The target is the bacterial site-specific recombinase XerD.

Target sequence: MRKNKLPEFMLLLEQFFTEYMPLSSGLSQNTVRSYKHSFRLLFQYVYQTKKKEAGEIRFRDLDFETVDGFLKWIETERGCSVSTRNLRLSALSSFAAYAQNRNFEAATVFANAVRRIPAKKQSVQPRIAFYLDEVSALLRLPDPEKRLGLRDQVLLNLMYASGARAQEICDLKVRDFFVEKNLYKLTVTGKGNKARRIVLAKPSGILLKRYLEETGHAGQLEAYIFSSQTHPQMTISCIEEIYKKYIAIARAEHPGMFLEKSYTPHTMRHTTATHMLEAGVPIVAIKNFLGHSSISTTERYAELSQGAVNRHIRDWNEKWFSHQKETHANQKKENPLPDFLK

Starting minibinder sequence: MSEEERETIERLEELLAEAKEFLAKAPELTEEELWRFRINNAMQVAAIGKNNPRGREVAEEIVELWSKVSPEAGANYRASAEFFFWLFADDDQ

A model of the two together, with the target as the first chain:
């Protein structure tokens, strides 16, 4: 009988990638591929430093010195960014947690080694975004019983729900809002006359529909959705003044909130992107939703890609607007996160 | 063919024969014994056969052996073999 018993490390690693990772919710194929590559690099490093082949590696070979040395080697010898180094650490941490749950005693040395290594701070300038409770406060401030209050409420809601640029909102016409297959949809046209379709959460769609009915614009397909007191098409300056107005009110009502120096319509677009990213929406989907460069506008390709994007956006919208609706109704809660941010 | 290629093919045929012998006892084996052998055998086939066409051929023959136990067992061996062939492939730069 042959004695080539595979070490527990490789047995658990194979099961991690073939059984556990495919069943884990919230992980993309790109994340799985990146994690697999991290272990290929680890095996290269271990061979260079310890002359052990992948099939010979044991958990006890992956002590603190080895794991720390590997991550330093990623930055120095491989020339990788801090972001990439932290991604490799995340791969090791994910497997370490899995391995410890399956064979605590075997995995303890490795798991402890990985746990003692912190992620490095990245040299990234912080971008200003609203916190979720700040968005919630802003969306509730306009008085819907007043004509301009209803307009302002719909505007702020739509800007958060769509992430659209201020100019794109100004350019929206009644014909750009429609119902298709029981979904509220918005066609947003960006620079270069390039359009994208956004699925609105049902509450946002209902709110926009109500606004169009109350303003008498329903059926006037070429009318702009938003007007100001002086113009049939709202201007960017008008949107900026609306933000200034409600931020001033919000600061007065919430002294511990809205602490950044300035909040603008672009702050809201960044907020939408940040909240989608934190909710696990794939970055490609976020880029397509927001109308970044390299957007395909072909109907067939857009339907395939847009279908996936629309599912993620519907999931995020449902969680966010369900939480918003409940919070508004029960305004005595301490700051609980929406379910998708928990 | 080279001596190295001949030795590689001989080792691969030994691994195939080991799988046949092991699986002849399948009704008597525990679930743990089955998956430990599967993973170890798949790892060795990939390590030895990564640069020889016979390596993937032997892996497919072993998939057929496991498939006679059940379709799920055959699929599991295929997944293990595919993982190790990918793991041991030369790096992309």
């Amino acid at each position: 009988m042959r004695k080539n018993k595979l070490p527990e490390f490789m047995l658990l690693l194979e099961q991690f990638f073939t059984e556990y990772m495919p069943l884990s919710s919230g992980l993309s194929q790109n994340t799985v591929r990146s994690y697999k590559h991290s272990f290929r690099l680890l095996f290269q490093y271990v061979y260079q430093t310890k002359k052990k082949e992948a099939g010979e590696i044991r958990f006890r070979d992956l002590d603190f010195e080895t794991v720390d040395g590997f991550l330093k080697w990623i930055e120095t010898e491989r020339g990788c960014s801090v972001s990439t180094r932290n991604l490799r650490l995340s791969a090791l941490s994910s497997f370490a947690a899995y391995a410890q749950n399956r064979n605590f005693e075997a995995a303890t040395v490795f798991a402890n080694a990985v746990r003692r290594i912190p992620a490095k701070k990245q040299s990234v300038q912080p971008r200003i975004a609203f916190y979720l409770d700040e968005v919630s406060a802003l969306l509730r401030l306009p008085d819907p019983e007043k004509r301009l209050g209803l307009r302002d409420q719909v505007l702020l809601n739509l800007m958060y729900a769509s992430g659209a640029r201020a100019q794109e909102i100004c350019d929206l016409k009644v014909r750009d809002f429609f119902v298709e297959k029981n979904l509220y949809k918005l066609t947003v046209t960006g620079k270069g006359n390039k359009a994208r379709r956004i699925v609105l959460a049902k509450p946002s769609g209902i709110l926009l529909k109500r606004y169009l009915e109350e303003t008498g614009h329903a059926g006037q397909l070429e009318a702009y959705i938003f007007s100001s007191q002086t113009h049939p098409q709202m201007t960017i300056s008008c949107i900026e003044e609306i933000y200034k107005k409600y931020i001033a009110i919000a600061r007065a009502e919430h002294p511990g909130m809205f602490l950044e120096k300035s909040y603008t319509p672009h702050t809201m677009r960044h907020t939408t992107a940040t909240h989608m990213l934190e909710a696990g929406v794939p970055i490609v989907a976020i880029k397509n939703f927001l109308g970044h460069s390299s957007i395909s506008t072909t109907e067939r390709y857009a339907e395939l890609s847009q279908g996936a994007v629309n599912r993620h956006i519907r999931d995020w919208n449902e969680k966010w607007f369900s939480h918003q609706k409940e919070t508004h109704a029960n305004q005595k809660k301490e700051n609980p996160l929406p379910d998708f941010l928990k | 063919m080279s001596e190295e290629e001949r030795e590689t093919i001989e080792r691969l045929e030994e691994l195939l024969a080991e799988a046949k012998e092991f699986l002849a006892k399948a009704p008597e084996l525990t679930e743990e014994e089955l998956w430990r052998f599967r993973i170890n055998n798949a790892m060795q086939v990939a390590a030895i056969g990564k640069n020889n066409p016979r390596g993937r051929e032997v892996a497919e023959e072993i998939v057929e052996l496991w498939s006679k136990v059940s379709p799920e067992a055959g699929a599991n061996y295929r997944a293990s073999a595919e993982f190790f062939f990918w793991l041991f492939a030369d790096d992309d730069q």

All the structures and binding effects described here are predicted by computation, and none has been measured.

What happens with methionine in place of Ile39, in the binder's second helix? This candidate is predicted to bind more weakly than the starting design, which remains the baseline. Isoleucine rests against the target's Leu11 and Glu14, while the methionine version cannot be placed reliably on the target. A longer, more flexible chain may fit this spot poorly, but there are no new contacts to confirm that.

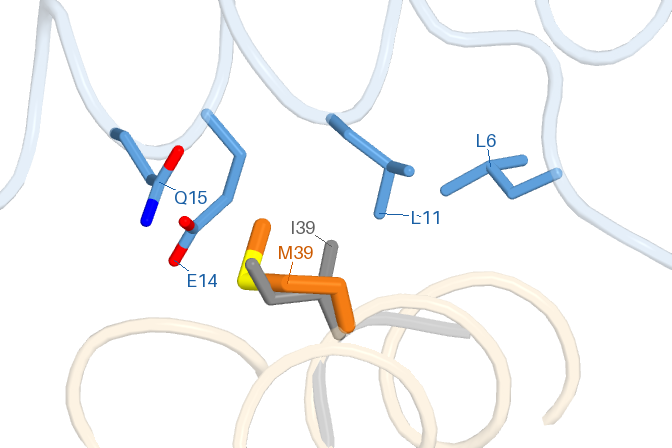
Methionine in place of Ile39, overlaid on the baseline's pose, with the old side chain gray, the new one orange, and target residues Leu6, Leu11, Glu14 and Gln15 blue. Here and below, any dashes link polar atoms that lie close in one sampled model; a bond that most other predictions lack is treated as absent in the text.

How does the binder fare with glutamine in place of Asp91, in its tail? It ranks about the same, so the baseline keeps aspartate. The salt bridge to the target's Arg40 becomes a hydrogen bond and close contact with the same arginine, which may be a fair exchange. Elsewhere, the binder's Trp35 loses touch with target Leu11.

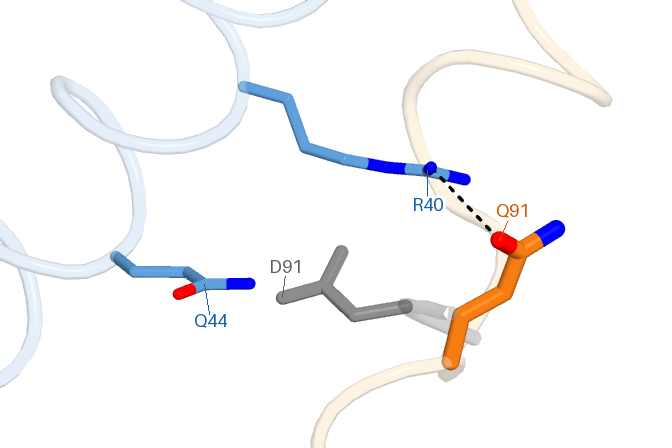
Glutamine in place of Asp91, beside target Arg40 and Gln44.

What about lysine in place of the binder's Ile39? The candidate ranks worse and is set aside. Isoleucine's contacts with target Leu11 and Glu14 give way to a complex whose arrangement is uncertain. Lysine could in principle pair with the glutamate, but a long, charged chain is probably a poor neighbor for the leucine.

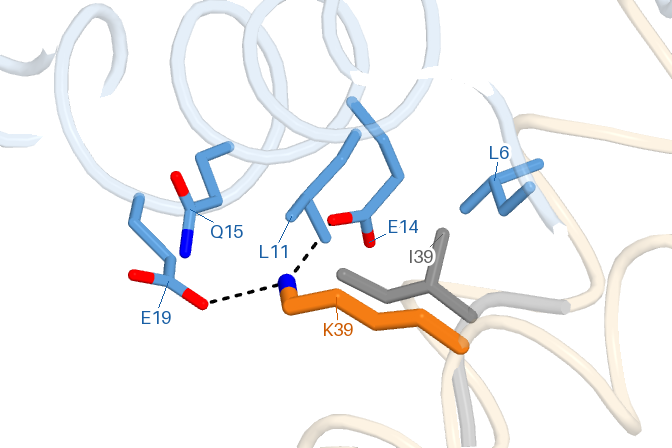
Lysine in place of Ile39, with target Leu6, Leu11, Glu14, Gln15 and Glu19.

What comes of glycine in place of Ala89, in the binder's tail? Predicted binding is essentially unchanged, and alanine stays. Alanine only grazes the target's Arg40, whereas glycine forms a backbone hydrogen bond with it. Glycine also makes a chain floppier, which may offset the value of that bond.

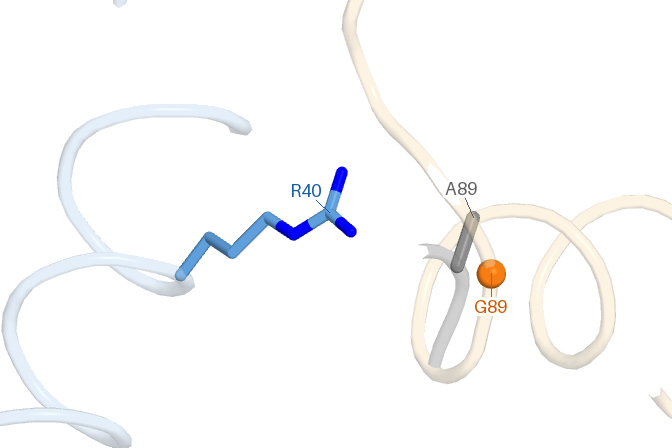
Glycine in place of Ala89, next to target Arg40.

Moving to the binder's fourth helix, what does arginine in place of Asn76 do? This candidate is predicted to bind more tightly and becomes the baseline. Asparagine has no lasting contact with the target, but arginine lies against target Glu19 and forms a salt bridge with it. Its length and positive charge seem to suit this acidic patch, although the binder also shifts on the target, so the bridge may not be the whole explanation.

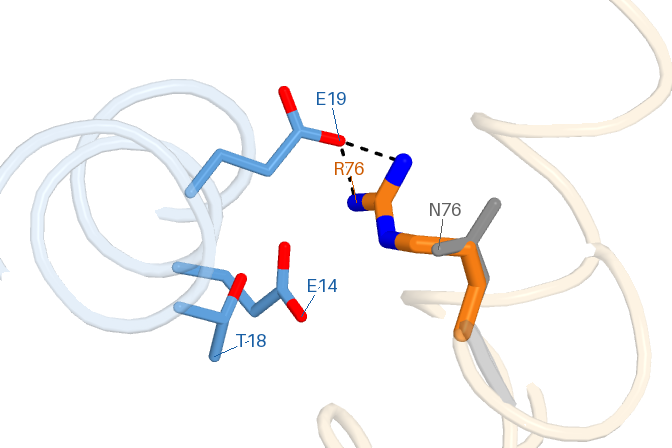
Arginine in place of Asn76, with the previous binder overlaid on the new pose near target Glu14, Thr18 and Glu19.

With Arg76 carried forward, what follows from tryptophan in place of Ile39? The result ranks far worse, and the baseline stands. Where isoleucine sits against target Leu11 and Glu14, tryptophan leaves the binder without a dependable placement. The likely reading is that its double ring is too large for the space.

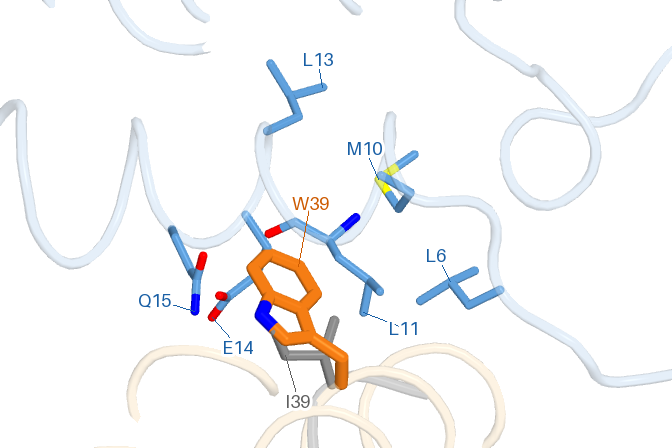
Tryptophan in place of Ile39, overlaid on the baseline's pose among target residues including Leu6, Met10, Leu11 and Glu14.

And valine in place of Ile39? It ranks better, so Val39 joins Arg76 in the baseline. Valine keeps the contacts with target Leu11 and Glu14 and, as the binder shifts, also meets Leu6. It branches near the backbone like isoleucine but is one carbon smaller, which may let the surfaces settle together. A cramped site would also account for the results with methionine, lysine and tryptophan.

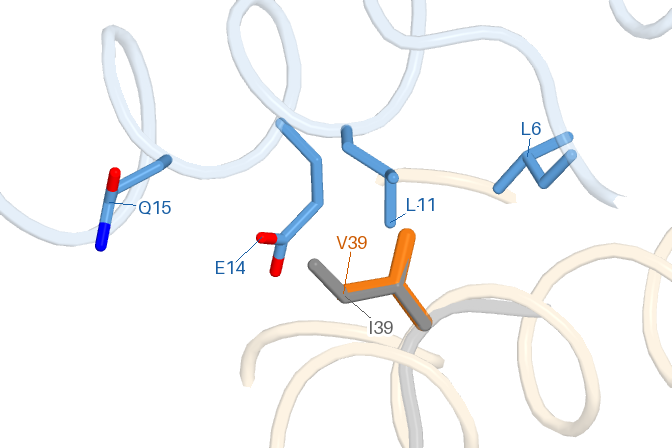
Valine in place of Ile39, with target Leu6, Leu11, Glu14 and Gln15.

What is the effect of serine in place of the binder's Ala89? The ranking hardly moves, and the substitution is not kept. In this baseline, alanine already makes a backbone hydrogen bond to the target's Arg40. Serine retains it and adds a bond from its hydroxyl, perhaps one worth little more than the bonds both partners could make with water.

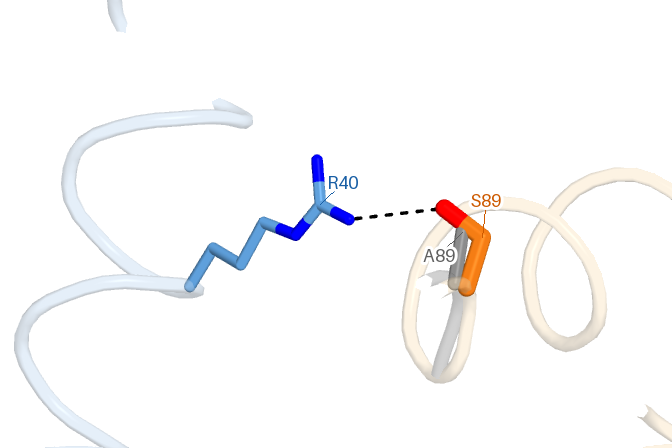
Serine in place of Ala89, beside target Arg40.

Further along the tail, how does phenylalanine in place of Asp92 compare? It comes out about level with the baseline, which is retained. Aspartate has a hydrogen bond to target His37 and a salt bridge to Arg40, while the ring leans against both of these and Gln44. Broader surface contact appears to make up for the lost polar bonds.

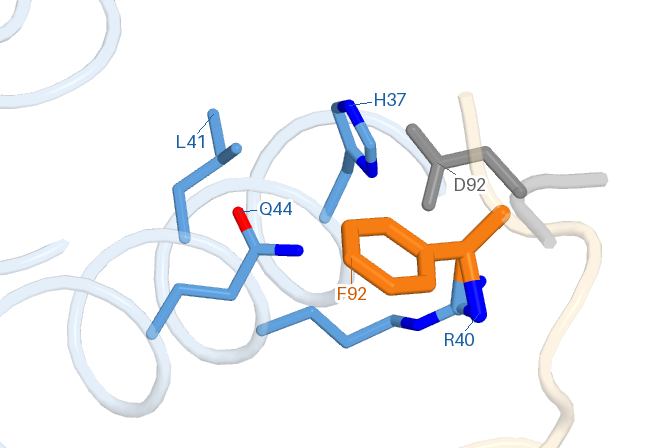
Phenylalanine in place of Asp92, with target His37, Arg40, Leu41 and Gln44.

What would you expect from arginine in place of Ser80, in the binder's fourth helix? The candidate is predicted to bind far more weakly, so serine stays. Its hydrogen bond to target Glu14 is replaced by close contact and a salt bridge, but the binder's Arg38 loses its own bridge to that glutamate. Around target Arg40, binder Leu87 loses contact while Asp91 gains a salt bridge. The large newcomer plausibly crowds the site and takes a partner that is already engaged.

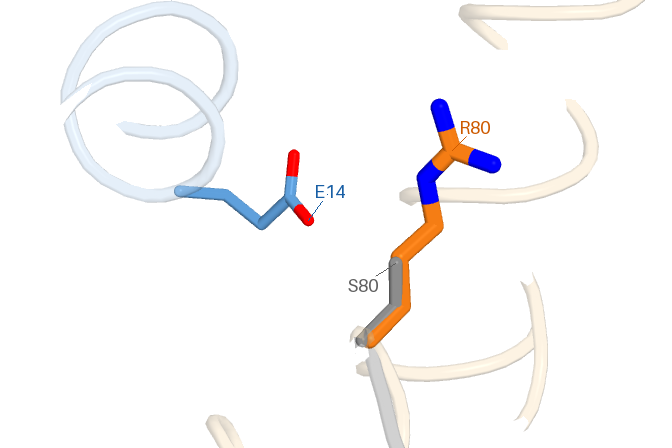
Arginine in place of Ser80, next to target Glu14.

Where does valine in place of the binder's Asp92 rank? There is no appreciable change, and the baseline keeps aspartate. Valine merely touches target Arg40, giving up the salt bridge there and the hydrogen bond to His37, and binder Leu87 also slips off Arg40. Together with the phenylalanine result, this suggests that little depends on the charge at position 92.

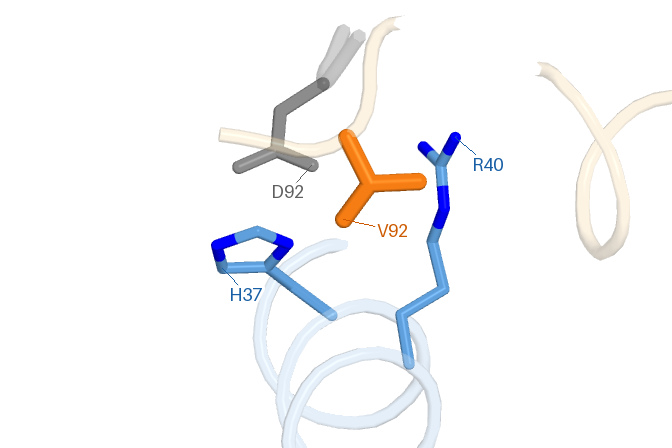
Valine in place of Asp92, with target His37 and Arg40.

What happens with tyrosine in place of Phe84, in the binder's fourth helix? This candidate ranks far worse and is dropped. Either ring lies against target Met10 and Glu14, so the contacts do not explain the difference. One possibility is that the added hydroxyl is buried without enough room or a hydrogen-bonding partner.

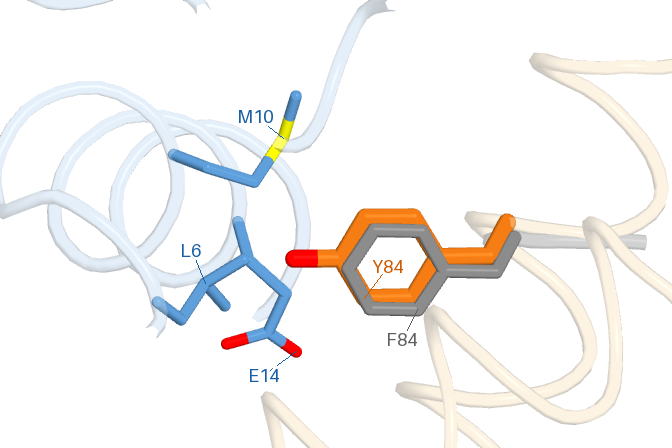
Tyrosine in place of Phe84, among target Leu6, Met10 and Glu14.

Back on the second helix, what does serine in place of the binder's Asn40 bring? Predicted binding stays much as it is, and asparagine is retained. Asparagine rests on target Leu6, which the shorter serine scarcely reaches. Elsewhere, binder Glu18 gains a salt bridge to target Lys3, and binder Ala89 loses its backbone bond to target Arg40. These changes may be minor, or they may cancel.

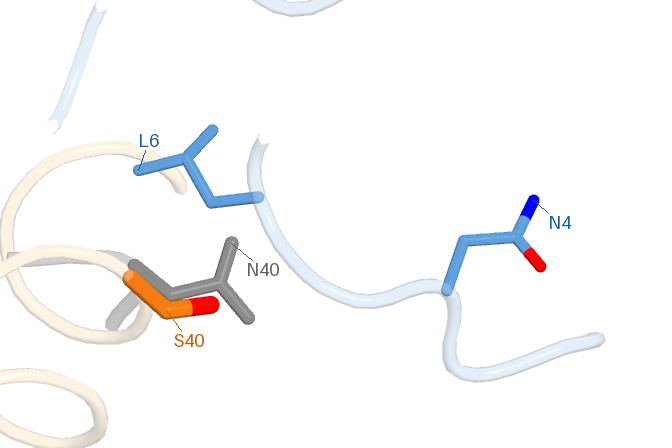
Serine in place of Asn40, near target Asn4 and Leu6.

How about glutamate in place of Trp86, in the binder's fourth helix? The candidate is predicted to bind more tightly, and Glu86 enters the baseline. Tryptophan spreads across target Lys36, His37 and Arg40, whereas glutamate lies along Lys36 and forms a salt bridge with it. The binder's Phe83 now reaches that lysine too, and target Arg40 gains a backbone hydrogen bond with binder Leu87 and a salt bridge with Asp91. This basic patch seems to prefer an opposite charge, and removing the bulky ring may let neighboring residues approach.

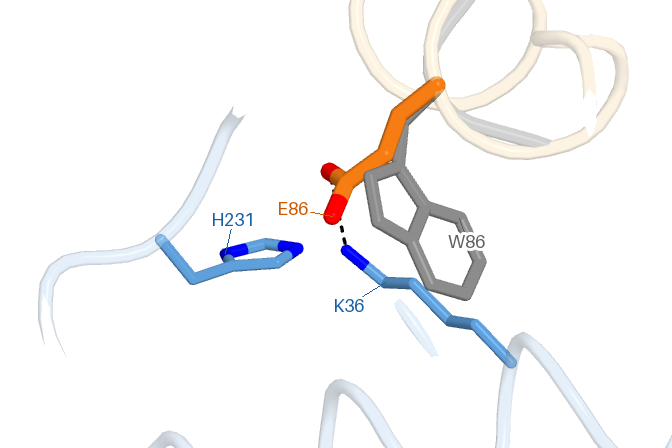
Glutamate in place of Trp86, with the previous binder overlaid on the new pose near target Lys36 and His231.

In the same helix, what comes of proline in place of Phe88? It is predicted to bind far more weakly, leaving the baseline as it is. Phenylalanine nestles against target Phe43 and Ala54, while proline holds no consistent contact. The binder shifts, its Ala79 and Phe83 meeting target Thr18 and Leu13 respectively, while Phe83 and Glu86 stop resting against target Lys36. A backbone bond to target Arg40 passes from binder Leu87 to Glu86. Both the missing ring and proline's tendency to disrupt helices could contribute.

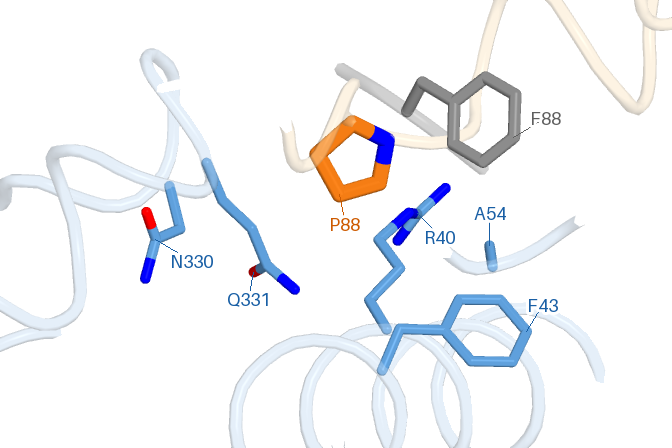
Proline in place of Phe88, with target residues including Arg40, Phe43 and Ala54.

How does threonine in place of Met43, in the binder's second helix, turn out? It ranks worse, so methionine stays. Methionine stretches across target Leu6, Met10 and Gly55, but threonine reaches only Leu6. Binder Phe83 picks up target Leu13, and binder Asp92 loses a hydrogen bond to target Thr230. The short, polar side chain probably leaves a nonpolar hollow underfilled.

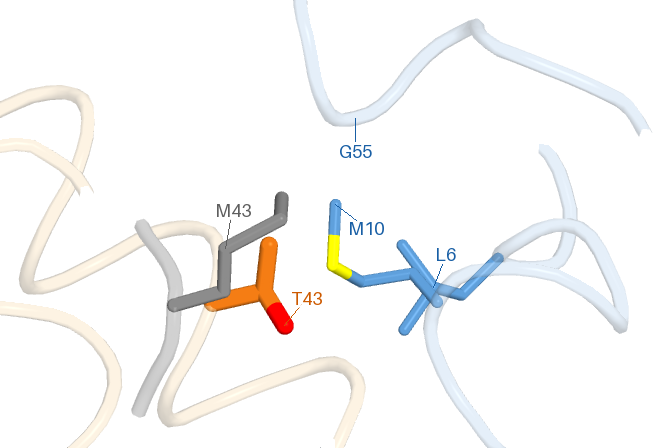
Threonine in place of Met43, with target Leu6, Met10 and Gly55.

What does methionine in place of the binder's Arg36 do? This candidate is predicted to bind more weakly and is not carried forward. Arginine forms a salt bridge with target Glu8 and touches Leu11, though it sits near the like charge of Lys5. Methionine contacts only Lys5. Binder Phe83 also parts from target Lys36, and binder Asp92 loses hydrogen bonds to target Ser228 and the backbone of Gln229. Relieving the repulsion apparently does not repay these losses.

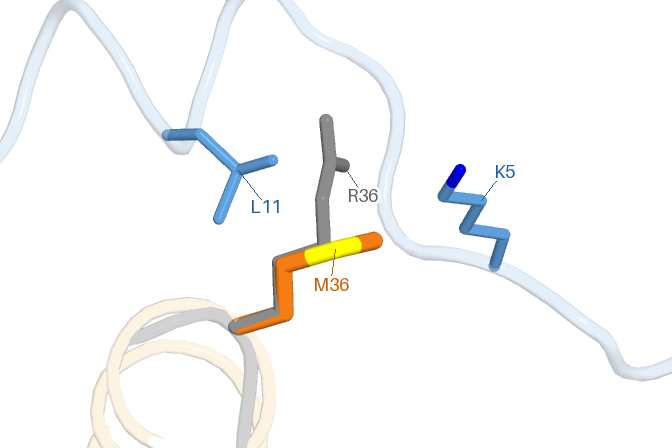
Methionine in place of Arg36, with the previous binder overlaid on the new pose beside target Lys5 and Leu11.

The best design overall has valine in place of Ile39, arginine in place of Asn76 and glutamate in place of Trp86. It ranks far better than the starting design, and its interface is predicted with confidence.

Its sequence is: MSEEERETIERLEELLAEAKEFLAKAPELTEEELWRFRVNNAMQVAAIGKNNPRGREVAEEIVELWSKVSPEAGARYRASAEFFFELFADDDQ

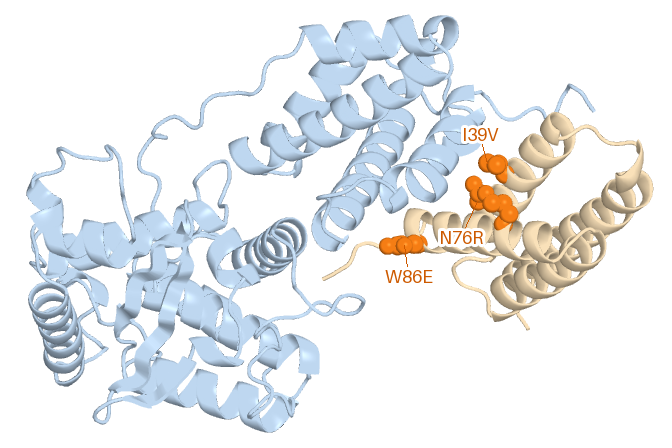
The whole final complex, with the target pale blue, the binder pale orange, and the side chains that differ from the start as orange spheres.

So what does XerD want from a binder? The predictions favor a closely fitted nonpolar center, supplied by the binder's second and fourth helices. Over the target's Leu6, Met10 and Leu11, that means a small, branched valine at binder position 39, a long methionine at 43 and phenylalanine at 84. The binder's Phe88 extends this surface to target Phe43 and Ala54. Its Trp35, Phe83 and Leu87 also line the interface, though no substitution tests them.

Around that center, the predictions favor matched charges: binder Arg36 facing target Glu8, Arg76 facing target Glu14 and Glu19, and Glu86 facing target Lys36. Position 80 does better with a small serine that bonds to target Glu14 and leaves it available to binder Arg38. Binder position 40 and tail positions 89, 91 and 92 tolerate the substitutions tried, with no clear gain.

The choices to avoid, as modelled, are long or bulky side chains at binder position 39, arginine at 80, tyrosine at 84, proline at 88, threonine at 43 and methionine at 36. An added salt bridge appears to help on this target when the side chain has room and its neighbors keep their own partners.